Engineer: The target is a DUF2019 domain-containing protein from Bacillota.

Target sequence: MNKDMIELIEEFIENAIIHGKATYDGDYKRGNKAGDKLFEICQMMKENIGLAQNMLDILLCNDEPNVKIWACSIALDMGYKVIEVEKMLRKLSEMPEIGILGFDAKMILETMDKL

Starting minibinder sequence: MSKEKLLEVIEKAIELLENGDLEEIEDVLNELFEAFKEFIIDVASDLTREEKFELRFDARRAIFMLYFIGRGKWVDVDDAIESLENIIEKYVEK

Modelled complex:
Amino acid sequence: MNKDMIELIEEFIENAIIHGKATYDGDYKRGNKAGDKLFEICQMMKENIGLAQNMLDILLCNDEPNVKIWACSIALDMGYKVIEVEKMLRKLSEMPEIGILGFDAKMILETMDKL
Amino acid sequence: MSKEKLLEVIEKAIELLENGDLEEIEDVLNELFEAFKEFIIDVASDLTREEKFELRFDARRAIFMLYFIGRGKWVDVDDAIESLENIIEKYVEK
């Protein structure tokens, strides 16, 4: 019964890895295509909060930096696990080994809703 | 103020792209990062969370295309200009 969720999680992870790799090799067309797909999945998640929270519980634990960054971004947008996500973003923003992806994490952290 | 600053920096970036002054793109990139950050913060009360999420997505795309241009990677200049013009249309001129 969880086939649709599992497929969405796999699709999210696959595209987040592609999107992240594009930031290092400069393949912006491939990266932008993956980003479009991720944006679409995130919009679907915002329309089904229960599904989204189940997906995020898995995605936030993924070892890939860009999977975490995208998952943190949508979690903040949905108001889910905000304290934990803020800590993850701060850690990611300070990791030199992930290079320019740290700037993505920093942008999200510095512009997150504090009202 | 942040809207006018963002527009100023975007227009500077577009002018450099149109003139083929690609070596100078790296100089404007830091200005663009800060301008987007300040703009997103300033409009926080005027935008929904969904609109801010979309703005970050659009800003990130534009910034990274310029980043690659500044590093000598092949990026279609028209794609970069289009991404910046889209931001003006969606967020600045509204």
């Amino acid at each position: 019964m969880n086939k649709d969720m599992i497929e969405l999680i796999e699709e999210f992870i696959e595209n987040a890895i592609i999107h992240g790799k594009a930031t290092y090799d400069g393949d912006y067309k491939r990266g932008n295509k993956a980003g479009d797909k991720l944006f679409e999945i995130c919009q679907m998640m915002k329309e089904n909060i229960g599904l989204a929270q189940n997906m995020l519980d898995i995605l936030l634990c993924n070892d890939e930096p860009n999977v975490k960054i995208w998952a943190c971004s949508i979690a903040l947008d949905m108001g889910y696990k905000v304290i934990e996500v803020e800590k993850m973003l701060r850690k990611l923003s300070e990791m030199p080994e992930i290079g320019i992806l740290g700037f993505d994490a920093k942008m999200i952290l510095e512009t997150m809703d504090k009202l | 103020m942040s809207k006018e600053k963002l527009l100023e920096v975007i227009e500077k970036a577009i002018e450099l792209l149109e003139n083929g002054d690609l070596e100078e793109i790296e100089d404007v990139l830091n200005e663009l990062f800060e301008a987007f950050k300040e703009f997103i913060i300033d409009v926080a009360s005027d935008l929904t969370r969904e609109e801010k999420f979309e703005l970050r997505f659009d800003a990130r795309r534009a910034i990274f295309m310029l980043y690659f241009i500044g590093r000598g990677k092949w990026v279609d200049v028209d794609d970069a200009i289009e991404s910046l013009e889209n931001i003006i249309e969606k967020y600045v001129e509204k």

Every structure and effect on binding here comes from computation rather than experiment.

Is the R56F, Y67I mutant worth synthesizing for tighter binding?

Analyst: No, it probably binds far worse than the start. R56, on binder helix 3, lies against target I108 and hydrogen-bonds to T111, while Y67, farther along, touches target I100. Phenylalanine cannot make those bonds, and isoleucine has less reach than tyrosine. The mutant cannot be placed reliably on the target, so its contacts are unknown and neither change can be singled out.

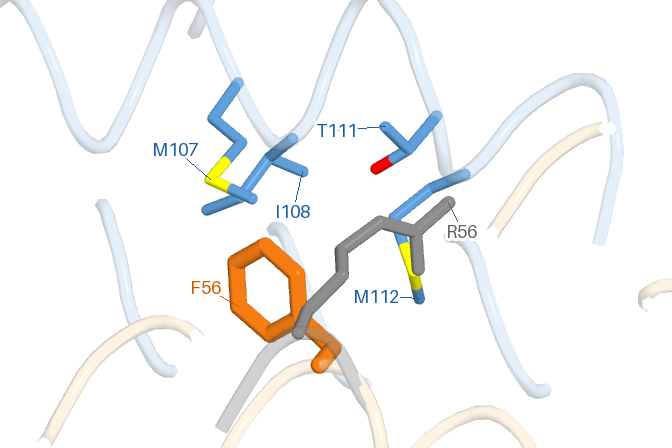
R56F near target M107, I108, T111 and M112, with the old side chain gray, the new one orange and target residues blue. These views use one predicted model apiece and draw its polar contacts as dashes; some don't hold up in repeat predictions, and the text doesn't count them.

Engineer: Rate F64H as a change to binding.

Analyst: Beneficial, most likely, and it becomes the best design so far. F64, on helix 3, rests against target T23 and I100. Histidine keeps the I100 contact and hydrogen-bonds to target D104, so a polar ring probably suits this boundary between hydrophobic and acidic surface. Binder R60 also switches its hydrogen bond from target H19 to N66.

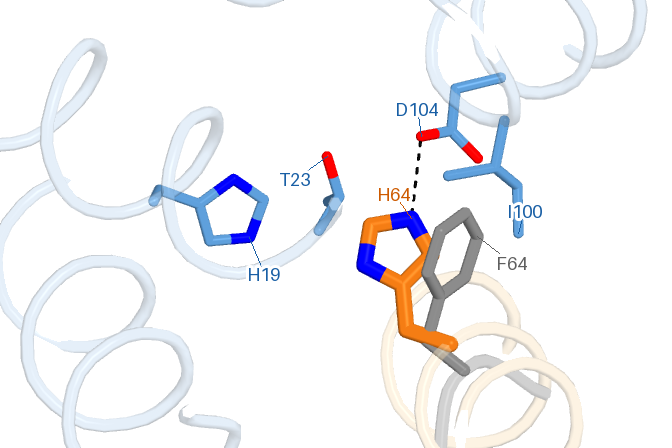
F64H with target H19, T23, I100 and D104.

Engineer: Say whether F53A with F57E raises binding.

Analyst: It doesn't; predicted binding falls sharply. These helix 3 rings cover a largely hydrophobic patch, F53 meeting target F39, C42, S73, I74 and D77, and F57 meeting G35, F39 and W70. Alanine only grazes that surface. Glutamate still touches F39 and hydrogen-bonds to target H19, but loses W70. The lost aromatic packing is the likely cause, though the two changes aren't separated.

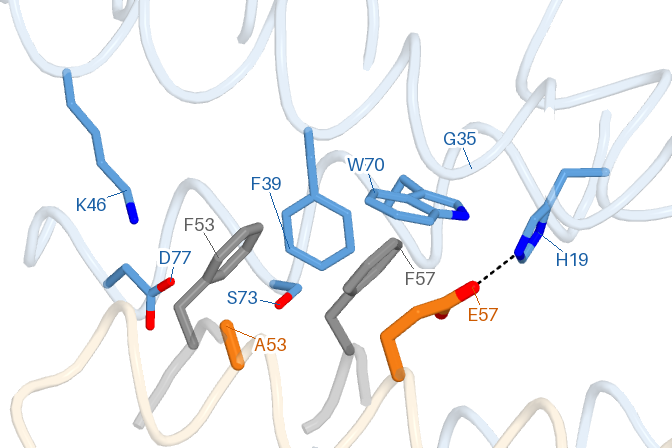
F53A and F57E with target H19, G35, F39, W70, S73 and D77.

Engineer: Does F33M with I40M bind better or worse than the best design so far?

Analyst: Neither, it's predicted to be about the same, so it isn't kept. On helix 2, M33 retains target F103 but gives up the phenylalanine's contacts with K106 and M107. M40 keeps target T111 and picks up M107. This stretch seems to accept different hydrophobic shapes.

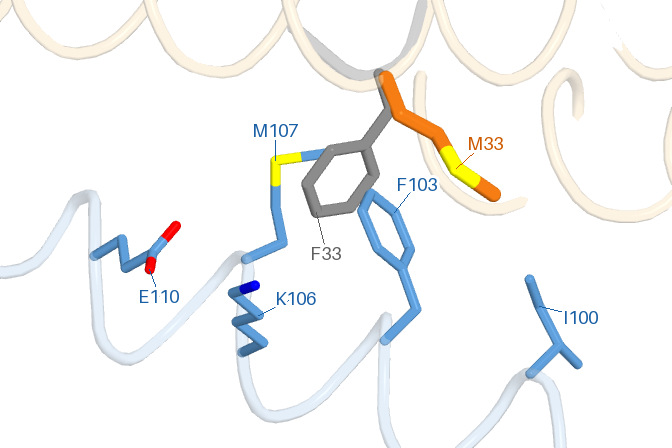
F33M with target F103, K106 and M107.

Engineer: Is R60E with F68Y worth making?

Analyst: Probably not; predicted binding looks unchanged. R60, on helix 3, touches target H19, hydrogen-bonds to N66 and forms a salt bridge with D104. Glutamate loses these interactions and brings a like charge near D104. Y68 covers target A22, T23, G26 and Y28 just as phenylalanine does. The contacts don't explain why the charge reversal is tolerated.

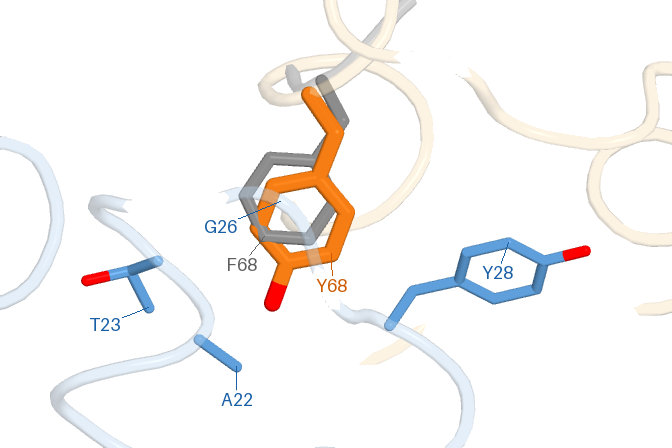
F68Y with target A22, T23, G26 and Y28.

Engineer: How would you rate E50D with R60I?

Analyst: Neutral, most likely, so neither is kept. On helix 3, the shorter D50 exchanges a hydrogen bond to target Q43 for a salt bridge with K46, but sits near the negatively charged target D77. I60 touches target D104 without arginine's polar bonds. Gains and losses may cancel, or both may be small.

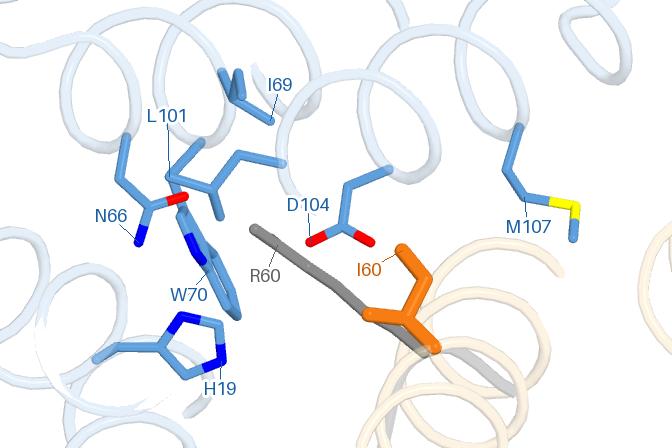
R60I with target H19, N66, W70 and D104.

Engineer: Does I63Y raise binding?

Analyst: It doesn't; predicted binding is flat. I63, on helix 3, only brushes target I100 and M107. The larger tyrosine settles against I100, but that apparently adds too little, and I63 stays.

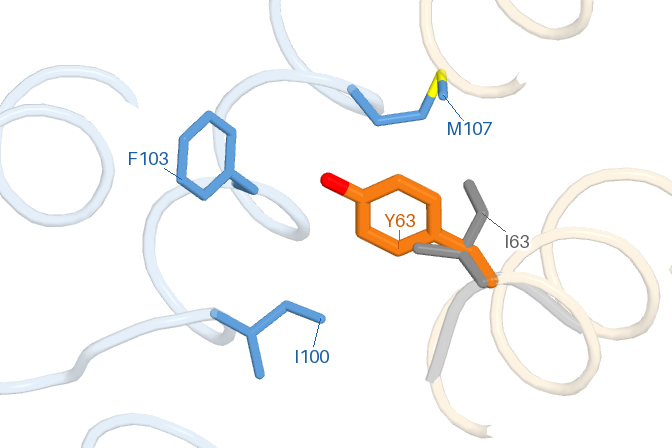
I63Y with target I100, F103 and M107.

Engineer: I'm deciding whether to order R60I with W74D. Is it better or worse?

Analyst: Neither, it's expected to match the best design so far. I60 again keeps only a nonpolar contact with target D104. In the loop after helix 3, W74 leans on target Y28, which aspartate hardly reaches. Neither the arginine's bonds nor the tryptophan ring appears essential.

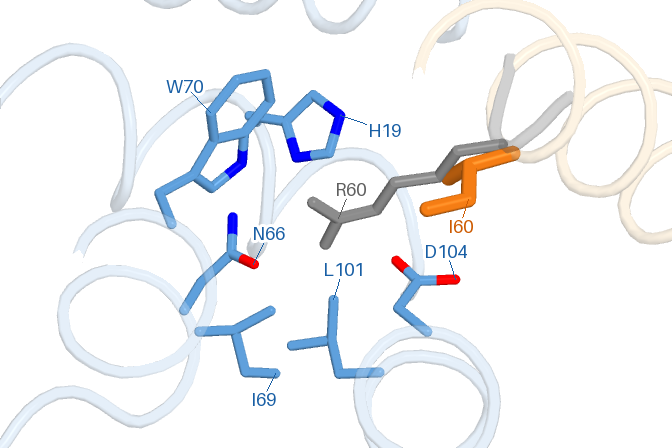
R60I with target H19, N66, L101 and D104.

Engineer: Is F36K with K52T worth synthesizing?

Analyst: No, it probably binds much worse. On helix 2, F36 skims target M107, and lysine makes fuller contact, placing a charge beside a hydrophobic residue. On helix 3, T52 loses the lysine's salt bridge to target D113 and finds no lasting partner. Binder K37 and I41 also leave target T111. The new charge, the lost bridge or both could be responsible.

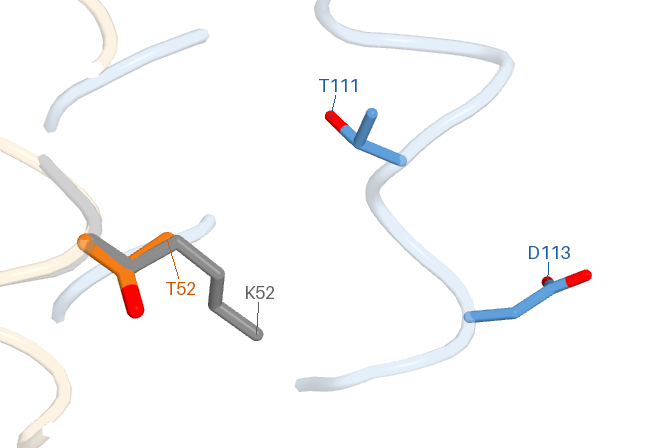
K52T with target T111 and D113.

Engineer: Rate E50D together with K73F.

Analyst: Beneficial, most likely, and both changes join F64H in the best design so far. D50 again trades target Q43 for a salt bridge with K46, close to D77. In the loop after helix 3, K73 touches target G26, and phenylalanine extends that contact to D25. A flat ring may suit the exposed backbone around a glycine. E50D gave no predicted gain alongside R60I, which points toward K73F, but no mutant isolates it.

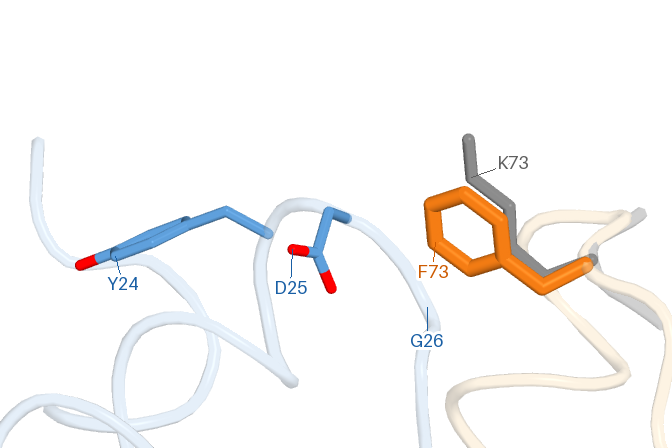
K73F with target Y24, D25 and G26.

Engineer: Say whether L29F with S45P raises binding.

Analyst: It doesn't; computed binding is level. Both helix 2 positions start without a lasting target contact. F29 reaches target I100, while P45 stays off the interface, and binder W74 loses target Y28. Added bulk near I100 again brings no evident benefit.

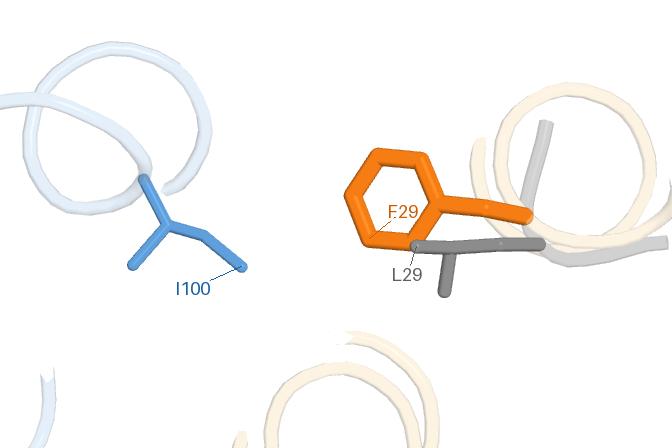
L29F with target I100.

Engineer: Would R49K with Y67F bind better or worse?

Analyst: About the same, by prediction. At the start of helix 3, K49 still touches target D77 but loses arginine's hydrogen bond to its backbone. F67 keeps target I100 and adds T23. Both changes preserve the side chain's character, and the tyrosine hydroxyl seems dispensable. Neither is carried forward.

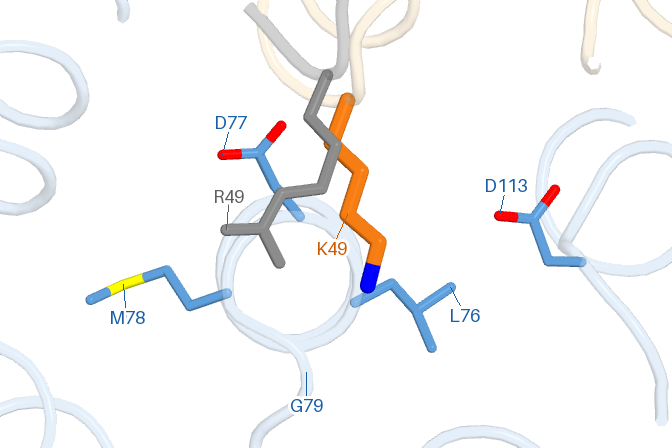
R49K with target D77, M78, G79 and D113.

Engineer: Is the K5E, K37R mutant worth making?

Analyst: Probably not; it's predicted to bind no differently. Position 5, on helix 1, has no persistent target contact with either charge. On helix 2, R37 keeps the lysine's contact with target M107 and its salt bridge to E110, while losing T111. Either long, positive side chain seems to serve.

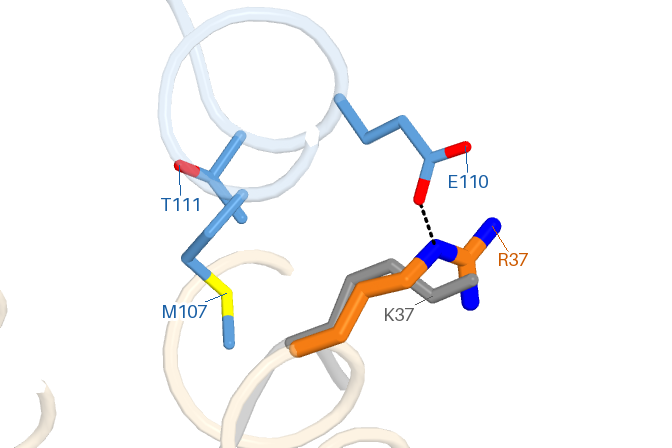
K37R with target M107, E110 and T111.

Engineer: Rate R60H.

Analyst: Harmful, most likely, so R60 stays. Histidine hydrogen-bonds to target H19 and D104 but loses the N66 bond and the D104 salt bridge. Losing the bridge is not a sufficient explanation, because the glutamate and isoleucine mutants also lack it and hold level, albeit with other changes present. The ring may fit poorly here, but the contacts don't settle it.

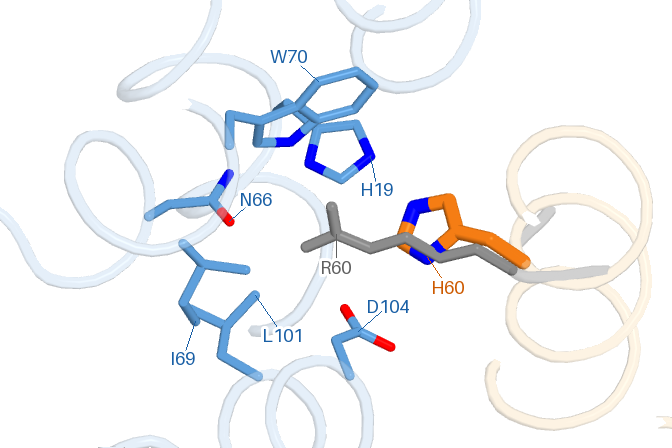
R60H with target H19, N66, W70 and D104.

Engineer: Does R56N with R61N raise binding?

Analyst: It doesn't; it lowers predicted binding greatly. N56 keeps a hydrogen bond to target T111 and touches M112, but loses the bond to T111's backbone. R61, also on helix 3, hydrogen-bonds to the side chain and backbone of target N32 and forms a salt bridge with D36. N61 only grazes target H19 and N32. Asparagine is uncharged and probably too short for these roles, though the blame can't be divided.

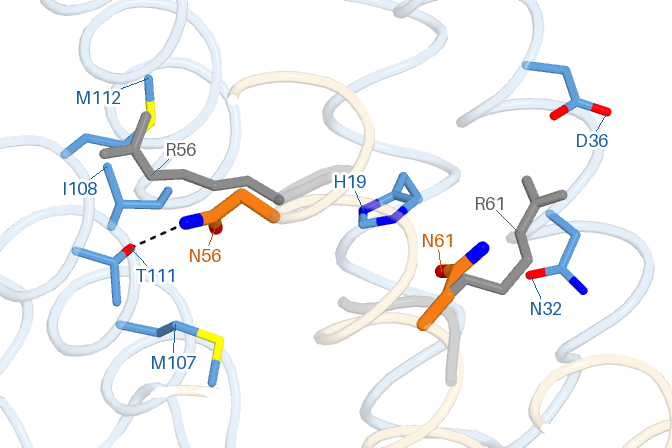
R56N and R61N with target N32, D36, T111 and M112.

Engineer: With D50 and F73 in place, does I63Y bind better or worse?

Analyst: Neither, it's again predicted to be about the same. Where isoleucine makes only glancing contact, tyrosine now meets target I100 and hydrogen-bonds to D104. Binder H64 and R60 already engage D104, so another partner may add little.

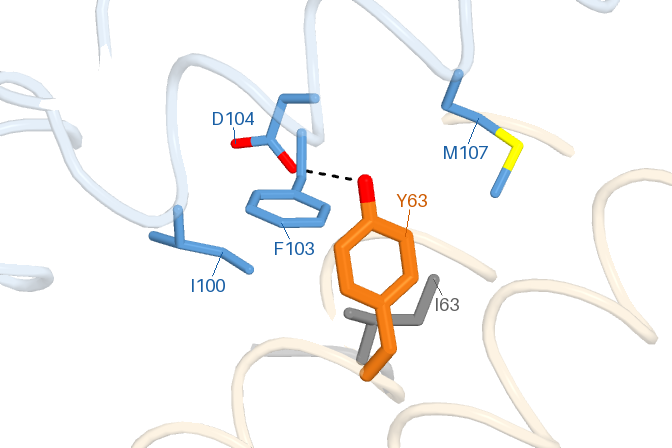
I63Y with target I100, F103, D104 and M107.

Engineer: Is R49K worth synthesizing on its own?

Analyst: Probably not; modelled binding looks unchanged. Lysine again stays against target D77 without the backbone hydrogen bond. With the change isolated, that bond appears to contribute little.

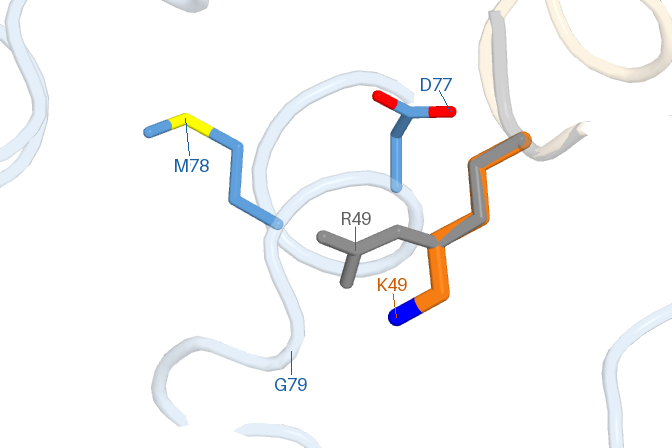
R49K with target D77, M78 and G79.

Engineer: Rate F36V with R56L.

Analyst: Neutral, most likely, so neither is kept. V36 loses the faint contact with target M107. L56 gives up the hydrogen bonds to target T111 and nestles against I108 and M112 instead. Hydrophobic contact may compensate, so those bonds alone are unlikely to explain the predicted losses in the R56F and R56N mutants. Likewise, losing the F36 ring seems insufficient to explain the F36K, K52T result.

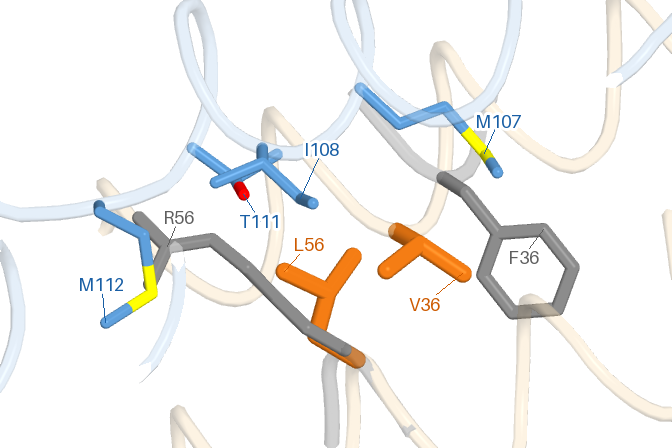
R56L and F36V with target M107, I108, T111 and M112.

Engineer: Which design is best overall?

Analyst: The one carrying E50D, F64H and K73F. It is predicted to bind far better than the start, with a confidently modelled interface.

Final sequence: MSKEKLLEVIEKAIELLENGDLEEIEDVLNELFEAFKEFIIDVASDLTRDEKFELRFDARRAIHMLYFIGRGFWVDVDDAIESLENIIEKYVEK

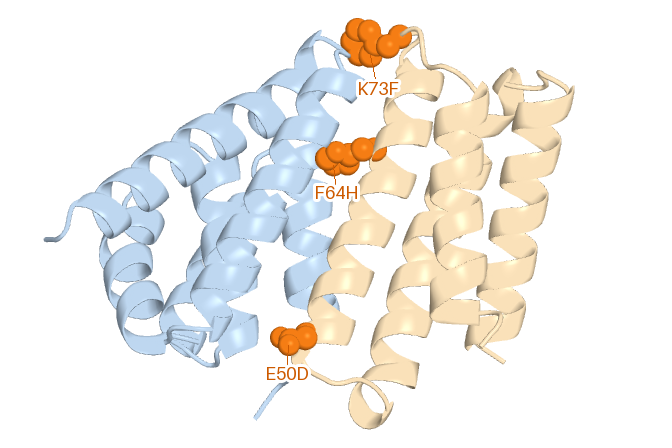
The final complex, with the target pale blue, the binder pale orange and side chains that differ from the start as orange spheres.

Engineer: What does this target want from a binder?

Analyst: The predictions favor an interface carried by helix 3, with aromatic F53 and F57 over the target patch around F39 and W70. They favor histidine at 64, between target I100 and D104, and F73 against target D25 and G26, paired with D50 near target K46. Positive side chains are worth retaining at binder 61, 52 and 37, facing target D36, D113 and E110, though none is shown to matter individually. Position 56 accepts arginine or leucine, and aromatic 68 and the following loop cover the region around target Y28.

They disfavor histidine at 60 and the pairs F53A with F57E, R56N with R61N, R56F with Y67I, and F36K with K52T. Extra bulk near target I100 brings no predicted gain, so an added contact does not by itself make a better design.